Target sequence: MKIKSFKDLEIYQLSVVLAKVIYKLTEKLPREEKFIIRDQFIRAVTSIGANIAEGFGRDTTKEFIKFLYNSRGSLMEVEHFLNLSIELNYFKSEEIKEIENRCDVLGIKINNLIRSLKQRSITS

Starting binder sequence: SLEEEEEDLEEFLREIKEIYKENFEFFRRQYEEFVKFAREIGNPKLKKALERSFSKFYRKFAEMMKDLSETIEKARARLAEVRRERQ

Modelled complex:
Amino acid sequence: MKIKSFKDLEIYQLSVVLAKVIYKLTEKLPREEKFIIRDQFIRAVTSIGANIAEGFGRDTTKEFIKFLYNSRGSLMEVEHFLNLSIELNYFKSEEIKEIENRCDVLGIKINNLIRSLKQRSITS
Amino acid sequence: SLEEEEEDLEEFLREIKEIYKENFEFFRRQYEEFVKFAREIGNPKLKKALERSFSKFYRKFAEMMKDLSETIEKARARLAEVRRERQ
């Protein structure tokens, strides 16, 4: 099957699912913590998919790699805020275990795509 | 052609070095905001939690910077090969 749109990319689809789950999760934060954490959490998680989509639309593989690194950085920020939320006892480990697994899987798949693209751009 | 490969590698190196710089500046800004925010927190439990989260963030950031450095190094090595072959 030919990839015709960024919407066909598994990493994009997974980033959208992650964003939906994070939107729902942040609704549970105490009101005062929403100001401190929520806006950055939402910005980070939506940036993952945005960078994947923009990178896919660029003309070169090297430009795509650039945006995928930006997506990796945003994913790390999401993981930071998840850990902070556990440390502050806003969520139990059980509540966010699936979300953490989604982050791990997405990170591995982004890393794998970067590696594949680097091989095509640098070594061949 | 070797000329085309040289030009592609030079462009790639410029772009990936810019990504390195952008991510380093992103981290520097997060560190500065962390320090400022941590000073303003009166709740010692929250302050300690933020310090632990920042340490985890730094470790993952260092891994990404290592990957970027390795990518730069590989591109430089290939560029040097191409330049030698063109001589």

The site was a mostly helical surface of the target, a bacterial four-helix bundle protein. The 87-residue minibinder laid two helices across target residues Lys62 to Leu88 and the C-terminal stretch around Lys118 and Ile122. All structures and effects were computed, not measured, by comparing predicted complexes. Mutations always refer to the binder, and the starting design served as the first lead.

Mutant 1 was p.Glu63Tyr, at a helix 2 glutamate with no steady target contact. Predicted affinity was about the same, and the current lead was kept. The tyrosine packed on target Asn111, and binder Glu15 gained a salt bridge to target Lys66, but the new contacts brought no evident advantage.

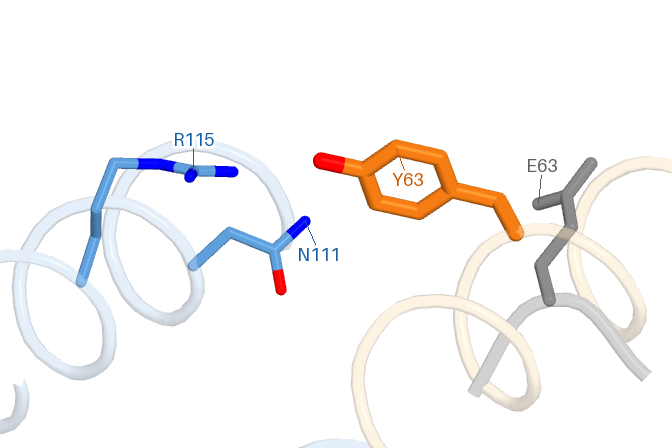
The p.Glu63Tyr site near target Asn111 and Arg115, with the old side chain gray, the new one orange and target residues blue. Here and below, any dashes link polar atoms that lie close in one sampled model; the text follows the consensus of the predictions, so the two can differ.

Mutant 2, p.Ala49Arg/p.Leu68Asn, changed two helix 2 residues that packed on target Glu87 and Tyr69, respectively. It was disfavored by the calculation and set aside. The complex could not be modelled reliably. Arginine may have been too bulky, or asparagine too polar to replace leucine against an aromatic ring.

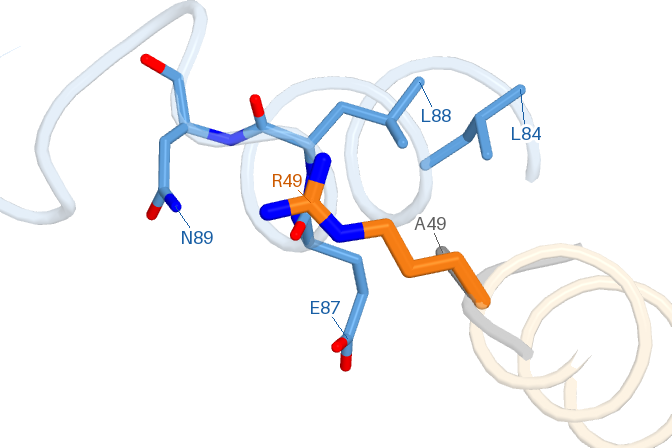
The p.Ala49Arg site, overlaid on the lead's pose, with target Leu84, Glu87, Leu88 and Asn89.

Mutant 3 carried p.Asp8Glu/p.Phe12Leu on helix 1. Asp8 had only grazed target Lys62, while Phe12 packed on target Lys62 and Ile122. Predicted affinity was lower, so the lead stood. No trustworthy binding pose emerged. Loss of the broad phenyl ring was the likelier cause, although the pair did not isolate it.

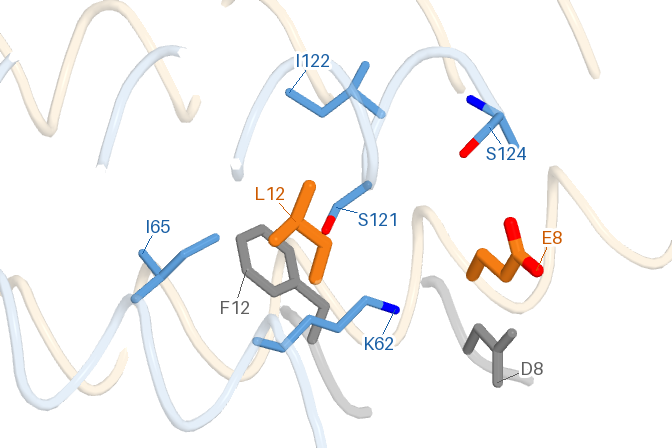
The p.Asp8Glu/p.Phe12Leu sites with target Lys62, Ile65, Ser121, Ile122 and Ser124.

Mutant 4, p.Lys60Glu, reversed the charge of a helix 2 lysine that formed a salt bridge with target Glu79. The predicted effect was neutral, and the mutation was not kept. The new glutamate sat near the like charge of target Glu79, suggesting that this ion pair contributed little, as is common when water can screen the charges.

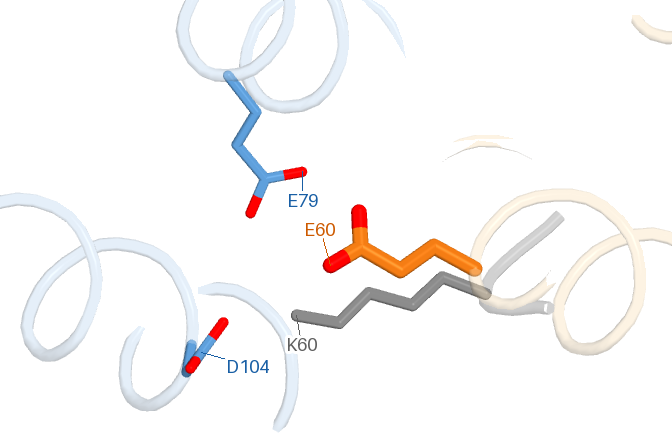
The p.Lys60Glu site, with the lead overlaid on the mutant's pose, beside target Glu79 and Asp104.

Mutant 5 combined p.Glu5Asp/p.Glu22Leu/p.Arg52Leu. On helix 1, Glu5 had brushed target Ser124 and Glu22 had no steady partner; on helix 2, Arg52 formed a salt bridge with target Glu87. It performed about as well as the lead in silico and did not replace it. None of the new side chains held a steady target contact. The lost bridge seemed dispensable, though one gained between binder Glu15 and target Lys66 may have compensated.

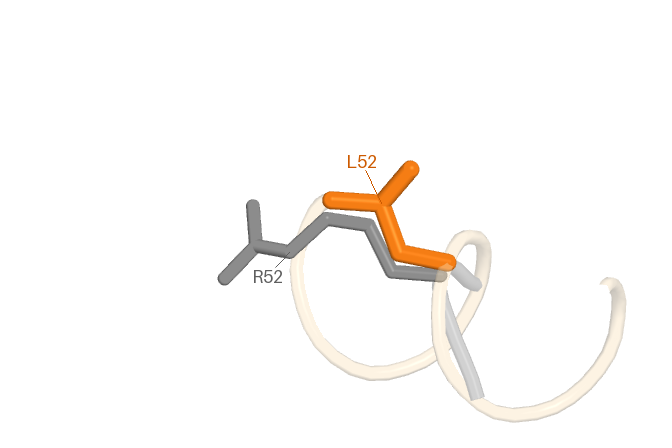
The p.Arg52Leu site, with the lead overlaid on the mutant's pose and no target residue near enough to draw.

Mutant 6 was p.Phe12Asp, at the ring that lay against target Lys62 and Ile122. It underperformed in silico and was dropped. Its placement on the target was uncertain. Although aspartate could in principle pair with lysine, the position apparently needed a large nonpolar surface, consistent with the earlier leucine mutant.

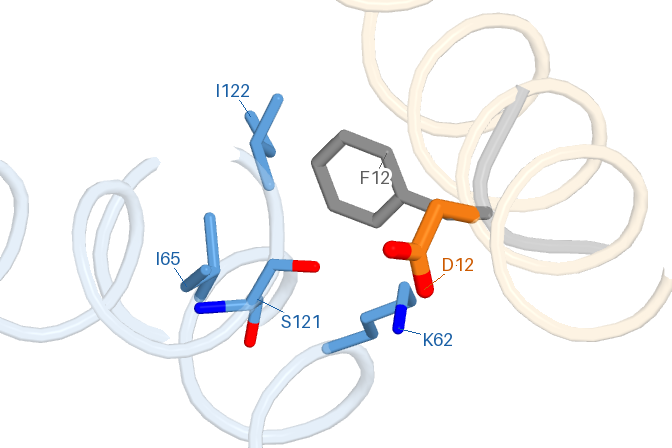
The p.Phe12Asp site, overlaid on the lead's pose, with target Lys62, Ile65, Ser121 and Ile122.

Mutant 7, p.Leu46Lys/p.Ser53Ala/p.Ala75Ile, altered three positions along helix 2. Leu46 had packed on target Leu88, Ser53 had hydrogen-bonded to target Asn83, and Ala75 had scarcely reached target Ile122. Predicted affinity was much higher, and this became the current lead. Lys46 had no steady contact, Ala53 packed on target Asn83, and Ile75 packed on target Ile122. Binder Phe12 also extended its packing to target Lys118 and Ser121. A snugger nonpolar fit at positions 53 and 75 was a plausible explanation, but no single mutation could be credited.

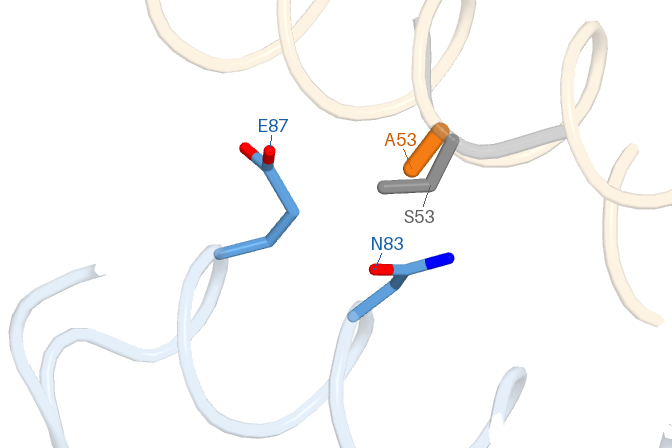
The p.Ser53Ala site, with the earlier binder overlaid on the mutant's pose, beside target Asn83 and Glu87.

Mutant 8 introduced p.Glu15Lys/p.Met64Phe/p.Asp67Tyr. Glu15 had packed on target Lys62, and Met64 on target Tyr69, Arg72 and Met76. Asp67 had made a hydrogen bond to target Tyr69 and a salt bridge to target Lys118. The calculation strongly disfavored the combination, which was discarded. No dependable pose was found. Removing two acids beside target lysines may have spoiled the charge match, and two rigid rings may have crowded the middle of the interface.

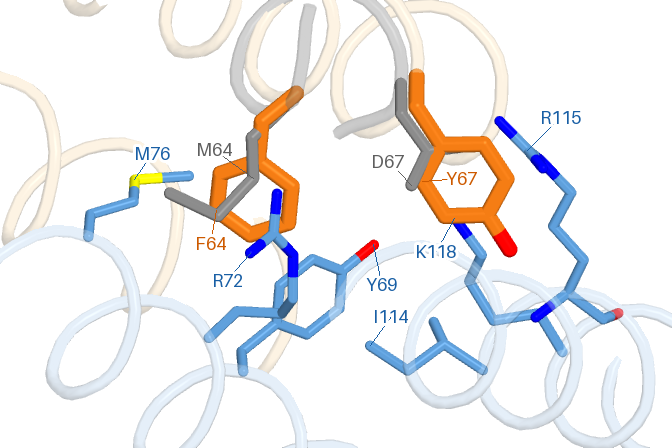
The p.Met64Phe/p.Asp67Tyr sites, overlaid on the lead's pose, with target Tyr69, Arg72, Met76 and Lys118.

Mutant 9 was p.Asp8Glu alone, at the aspartate that skimmed target Lys62. Predicted affinity was essentially unchanged, and the lead stayed. The longer acid made the same marginal contact. Although the background differed, this pointed to p.Phe12Leu as the cause of the decline in mutant 3.

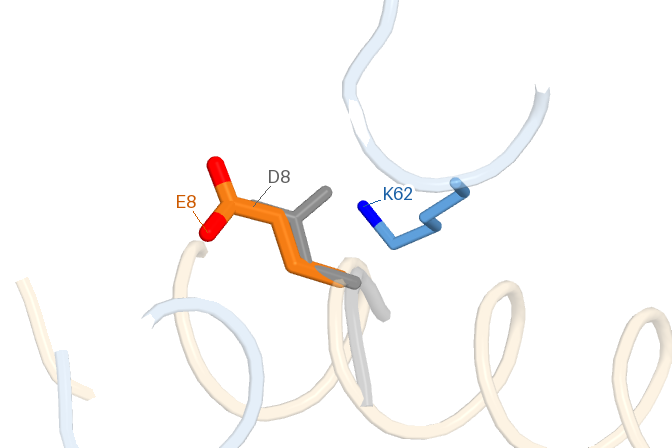
The p.Asp8Glu site beside target Lys62.

Mutant 10 carried p.Ile16Lys/p.Phe26Leu/p.Phe57Ser. On helix 1, Ile16 had lightly touched target Ile65 and Phe26 had packed on target Glu77; on helix 2, Phe57 lay against target Met76 and His80. The predicted effect was strongly negative, and the lead was retained. The binder had no well-defined place on the target. Losing two rings and putting a charge in a nonpolar position probably weakened packing, though their shares could not be separated.

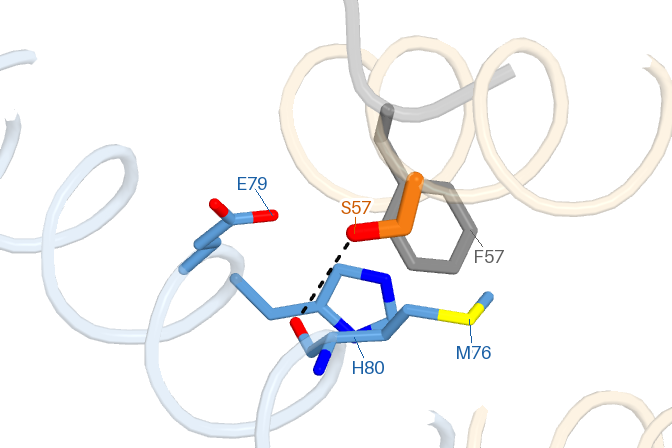
The p.Phe57Ser site with target Met76, Glu79 and His80.

Mutant 11 was p.Phe12Ala/p.Phe26Met/p.Lys74Arg. Phe12 by then nestled among target Lys62, Ile65, Lys118, Ser121 and Ile122. Phe26 rested on target Glu77, and Lys74 grazed target Ile122. It underperformed badly in silico and was not kept. The modelled arrangement was unreliable. A methyl group at position 12 would have left the pocket largely empty, though losing the ring at 26 may also have mattered.

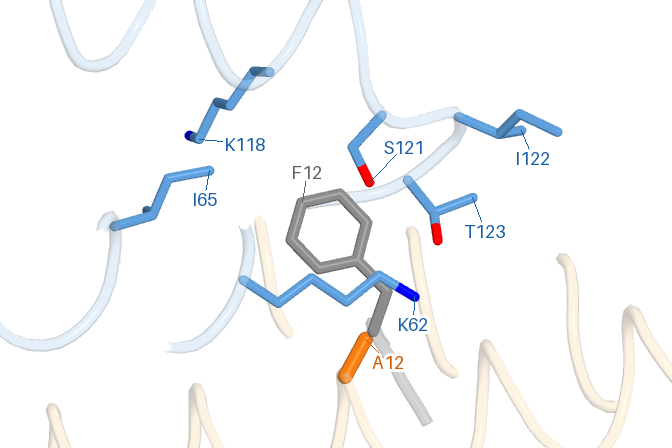
The p.Phe12Ala site among target Lys62, Ile65, Lys118, Ser121, Ile122 and Thr123.

Mutant 12, p.Glu5Phe/p.Lys56Gly, replaced a glutamate in faint contact with target Ser124 and a helix 2 lysine with no steady partner. The calculation favored it, making it the current lead. Phe5 packed on target Ser124, Gly56 made no steady contact, and binder Ala49 gained packing on target Leu88. The ring plausibly helped by covering the target's C-terminus, but an indirect effect of the glycine could not be excluded.

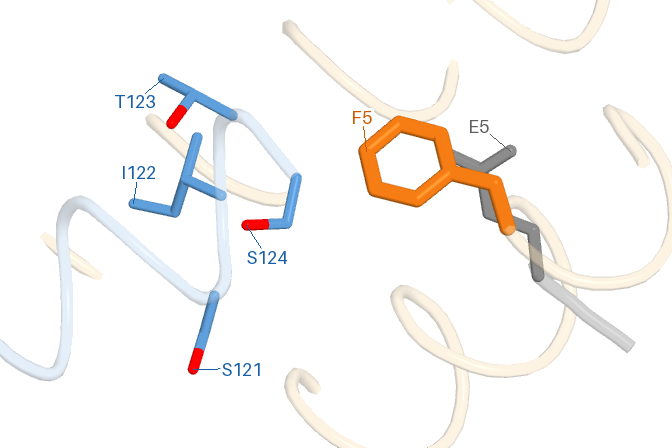
The p.Glu5Phe site beside target Ser121, Ile122, Thr123 and Ser124.

Mutant 13 combined p.Asn23Ile/p.Leu50Thr/p.Lys60Arg. Asn23 had brushed target Tyr69, Leu50 had packed on target Leu84, and Lys60 had lain on target Met76 and Glu79, forming a salt bridge with the latter. Predicted affinity was far lower, and the mutant was set aside. Ile23 and Arg60 reproduced the old contacts, whereas Thr50 only grazed target Leu84 and Leu88. The main suspect was therefore threonine, which is shorter, more polar and less suited to helices than leucine.

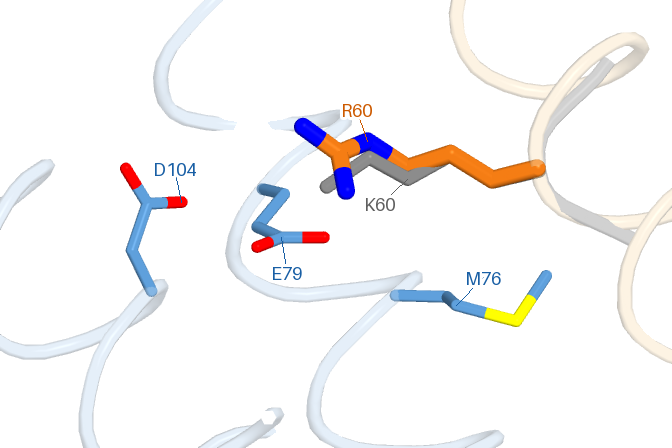
The p.Lys60Arg site with target Met76, Glu79 and Asp104.

Mutant 14 was p.Phe5Tyr/p.Glu22Leu. Phe5 had packed on target Ser124, and Glu22 in this lead formed a salt bridge with target Lys66. The predicted effect was sharply negative, so the lead stood. Tyr5 kept the packing and added a hydrogen bond to the backbone of target Ile122, while Leu22 hardly reached target Lys66. The lost bridge was a possible cause: the same leucine had been tolerated in mutant 5, when Glu22 had no bridge to lose.

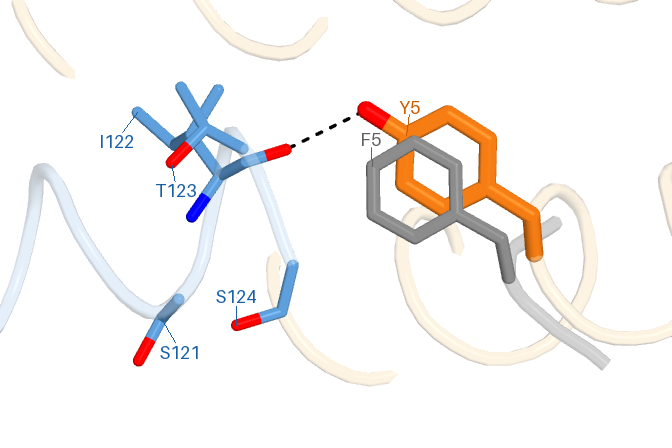
The p.Phe5Tyr site beside target Ser121, Ile122, Thr123 and Ser124.

Mutant 15 introduced p.Phe12His/p.Ala49Phe/p.Thr71Gln. Phe12 had filled its pocket between target Lys62 and Ile122, Ala49 had packed on target Glu87 and Leu88, and Thr71 had packed on and hydrogen-bonded to target Lys118. This set was heavily disfavored by the calculation and dropped. No credible pose resulted. Histidine offered a smaller, more polar ring, and the other two substitutions added bulk at close contacts; any of them could have been responsible.

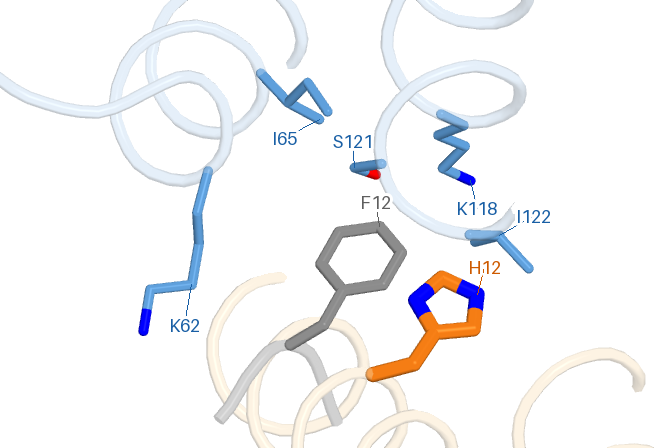
The p.Phe12His site among target Lys62, Ile65, Lys118, Ser121 and Ile122.

Mutant 16 carried p.Glu22Ala/p.Ala53Asp. Glu22 had paired with target Lys66, while Ala53 packed on target Asn83 and Leu84 and made a backbone hydrogen bond to target His80. It fell far below the lead in silico and was discarded. Ala22 had no steady contact, and Asp53 sat near the like charge of target Glu87. Packing on target Lys62, Leu88 and Lys118 was also reduced. Repulsion at a tight spot and the missing salt bridge were both plausible causes.

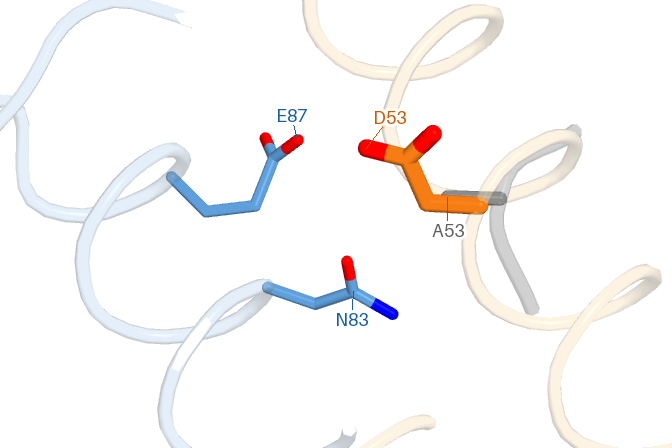
The p.Ala53Asp site, with the lead overlaid on the mutant's pose, beside target Asn83 and Glu87.

Mutant 17 was p.Gln30Lys, at a helix 1 glutamine that only just reached target Glu77. Predicted affinity was higher, and it became the current lead. Lys30 packed on target Glu77 and formed a salt bridge with it, and binder Phe5 gained contact with target Thr123. The new ion pair apparently outweighed the nearby positive charge of target Arg43.

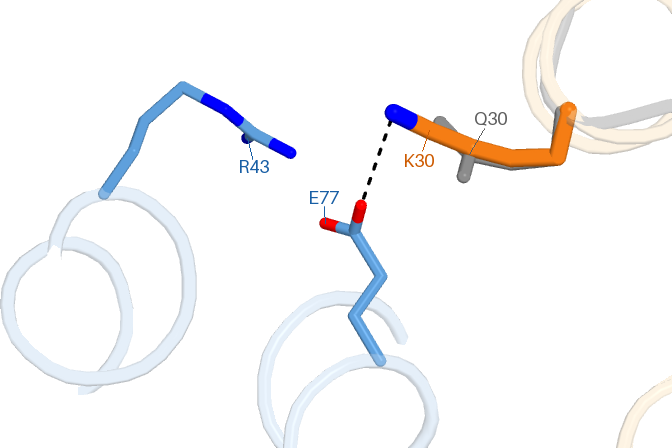
The p.Gln30Lys site with target Arg43 and Glu77.

Mutant 17 was the best design overall, with a confidently modelled interface and much higher predicted affinity than the start. It carried p.Glu5Phe/p.Gln30Lys/p.Leu46Lys/p.Ser53Ala/p.Lys56Gly/p.Ala75Ile.

Final binder sequence: SLEEFEEDLEEFLREIKEIYKENFEFFRRKYEEFVKFAREIGNPKKKKALERAFSGFYRKFAEMMKDLSETIEKIRARLAEVRRERQ

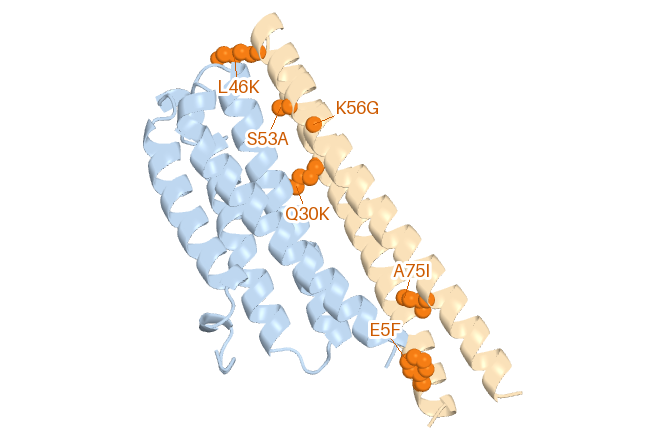
The final complex, with the target pale blue, the binder pale orange and side chains that differ from the start as orange spheres.

For this target, the predictions favored nonpolar packing along both binder helices. Phenylalanine at binder position 12 appeared central, filling the pocket of target Lys62, Ile65, Lys118, Ser121 and Ile122; every mutant replacing it was disfavored. Binder Phe5 and Ile75 added cover around target Ile122. Binder Phe26, Phe57, Met64 and Leu68 lay along target Tyr69 to His80, while small alanines at 49 and 53, with Leu50, fitted target Asn83 to Leu88. Apart from position 12, these packing preferences came from combined mutations and were less certain.

Charge mattered selectively in the calculations. They favored lysine at binder position 30 opposite target Glu77 and, more tentatively, acids at 22 and 67 facing target Lys66 and Lys118, with Thr71 also hydrogen-bonding to the latter. The bridges from binder positions 52 and 60 seemed dispensable in the starting design. The predictions argued against shrinking or adding polarity to the large nonpolar side chains, adding bulk at 49, and placing an acid at 53 beside target Glu87.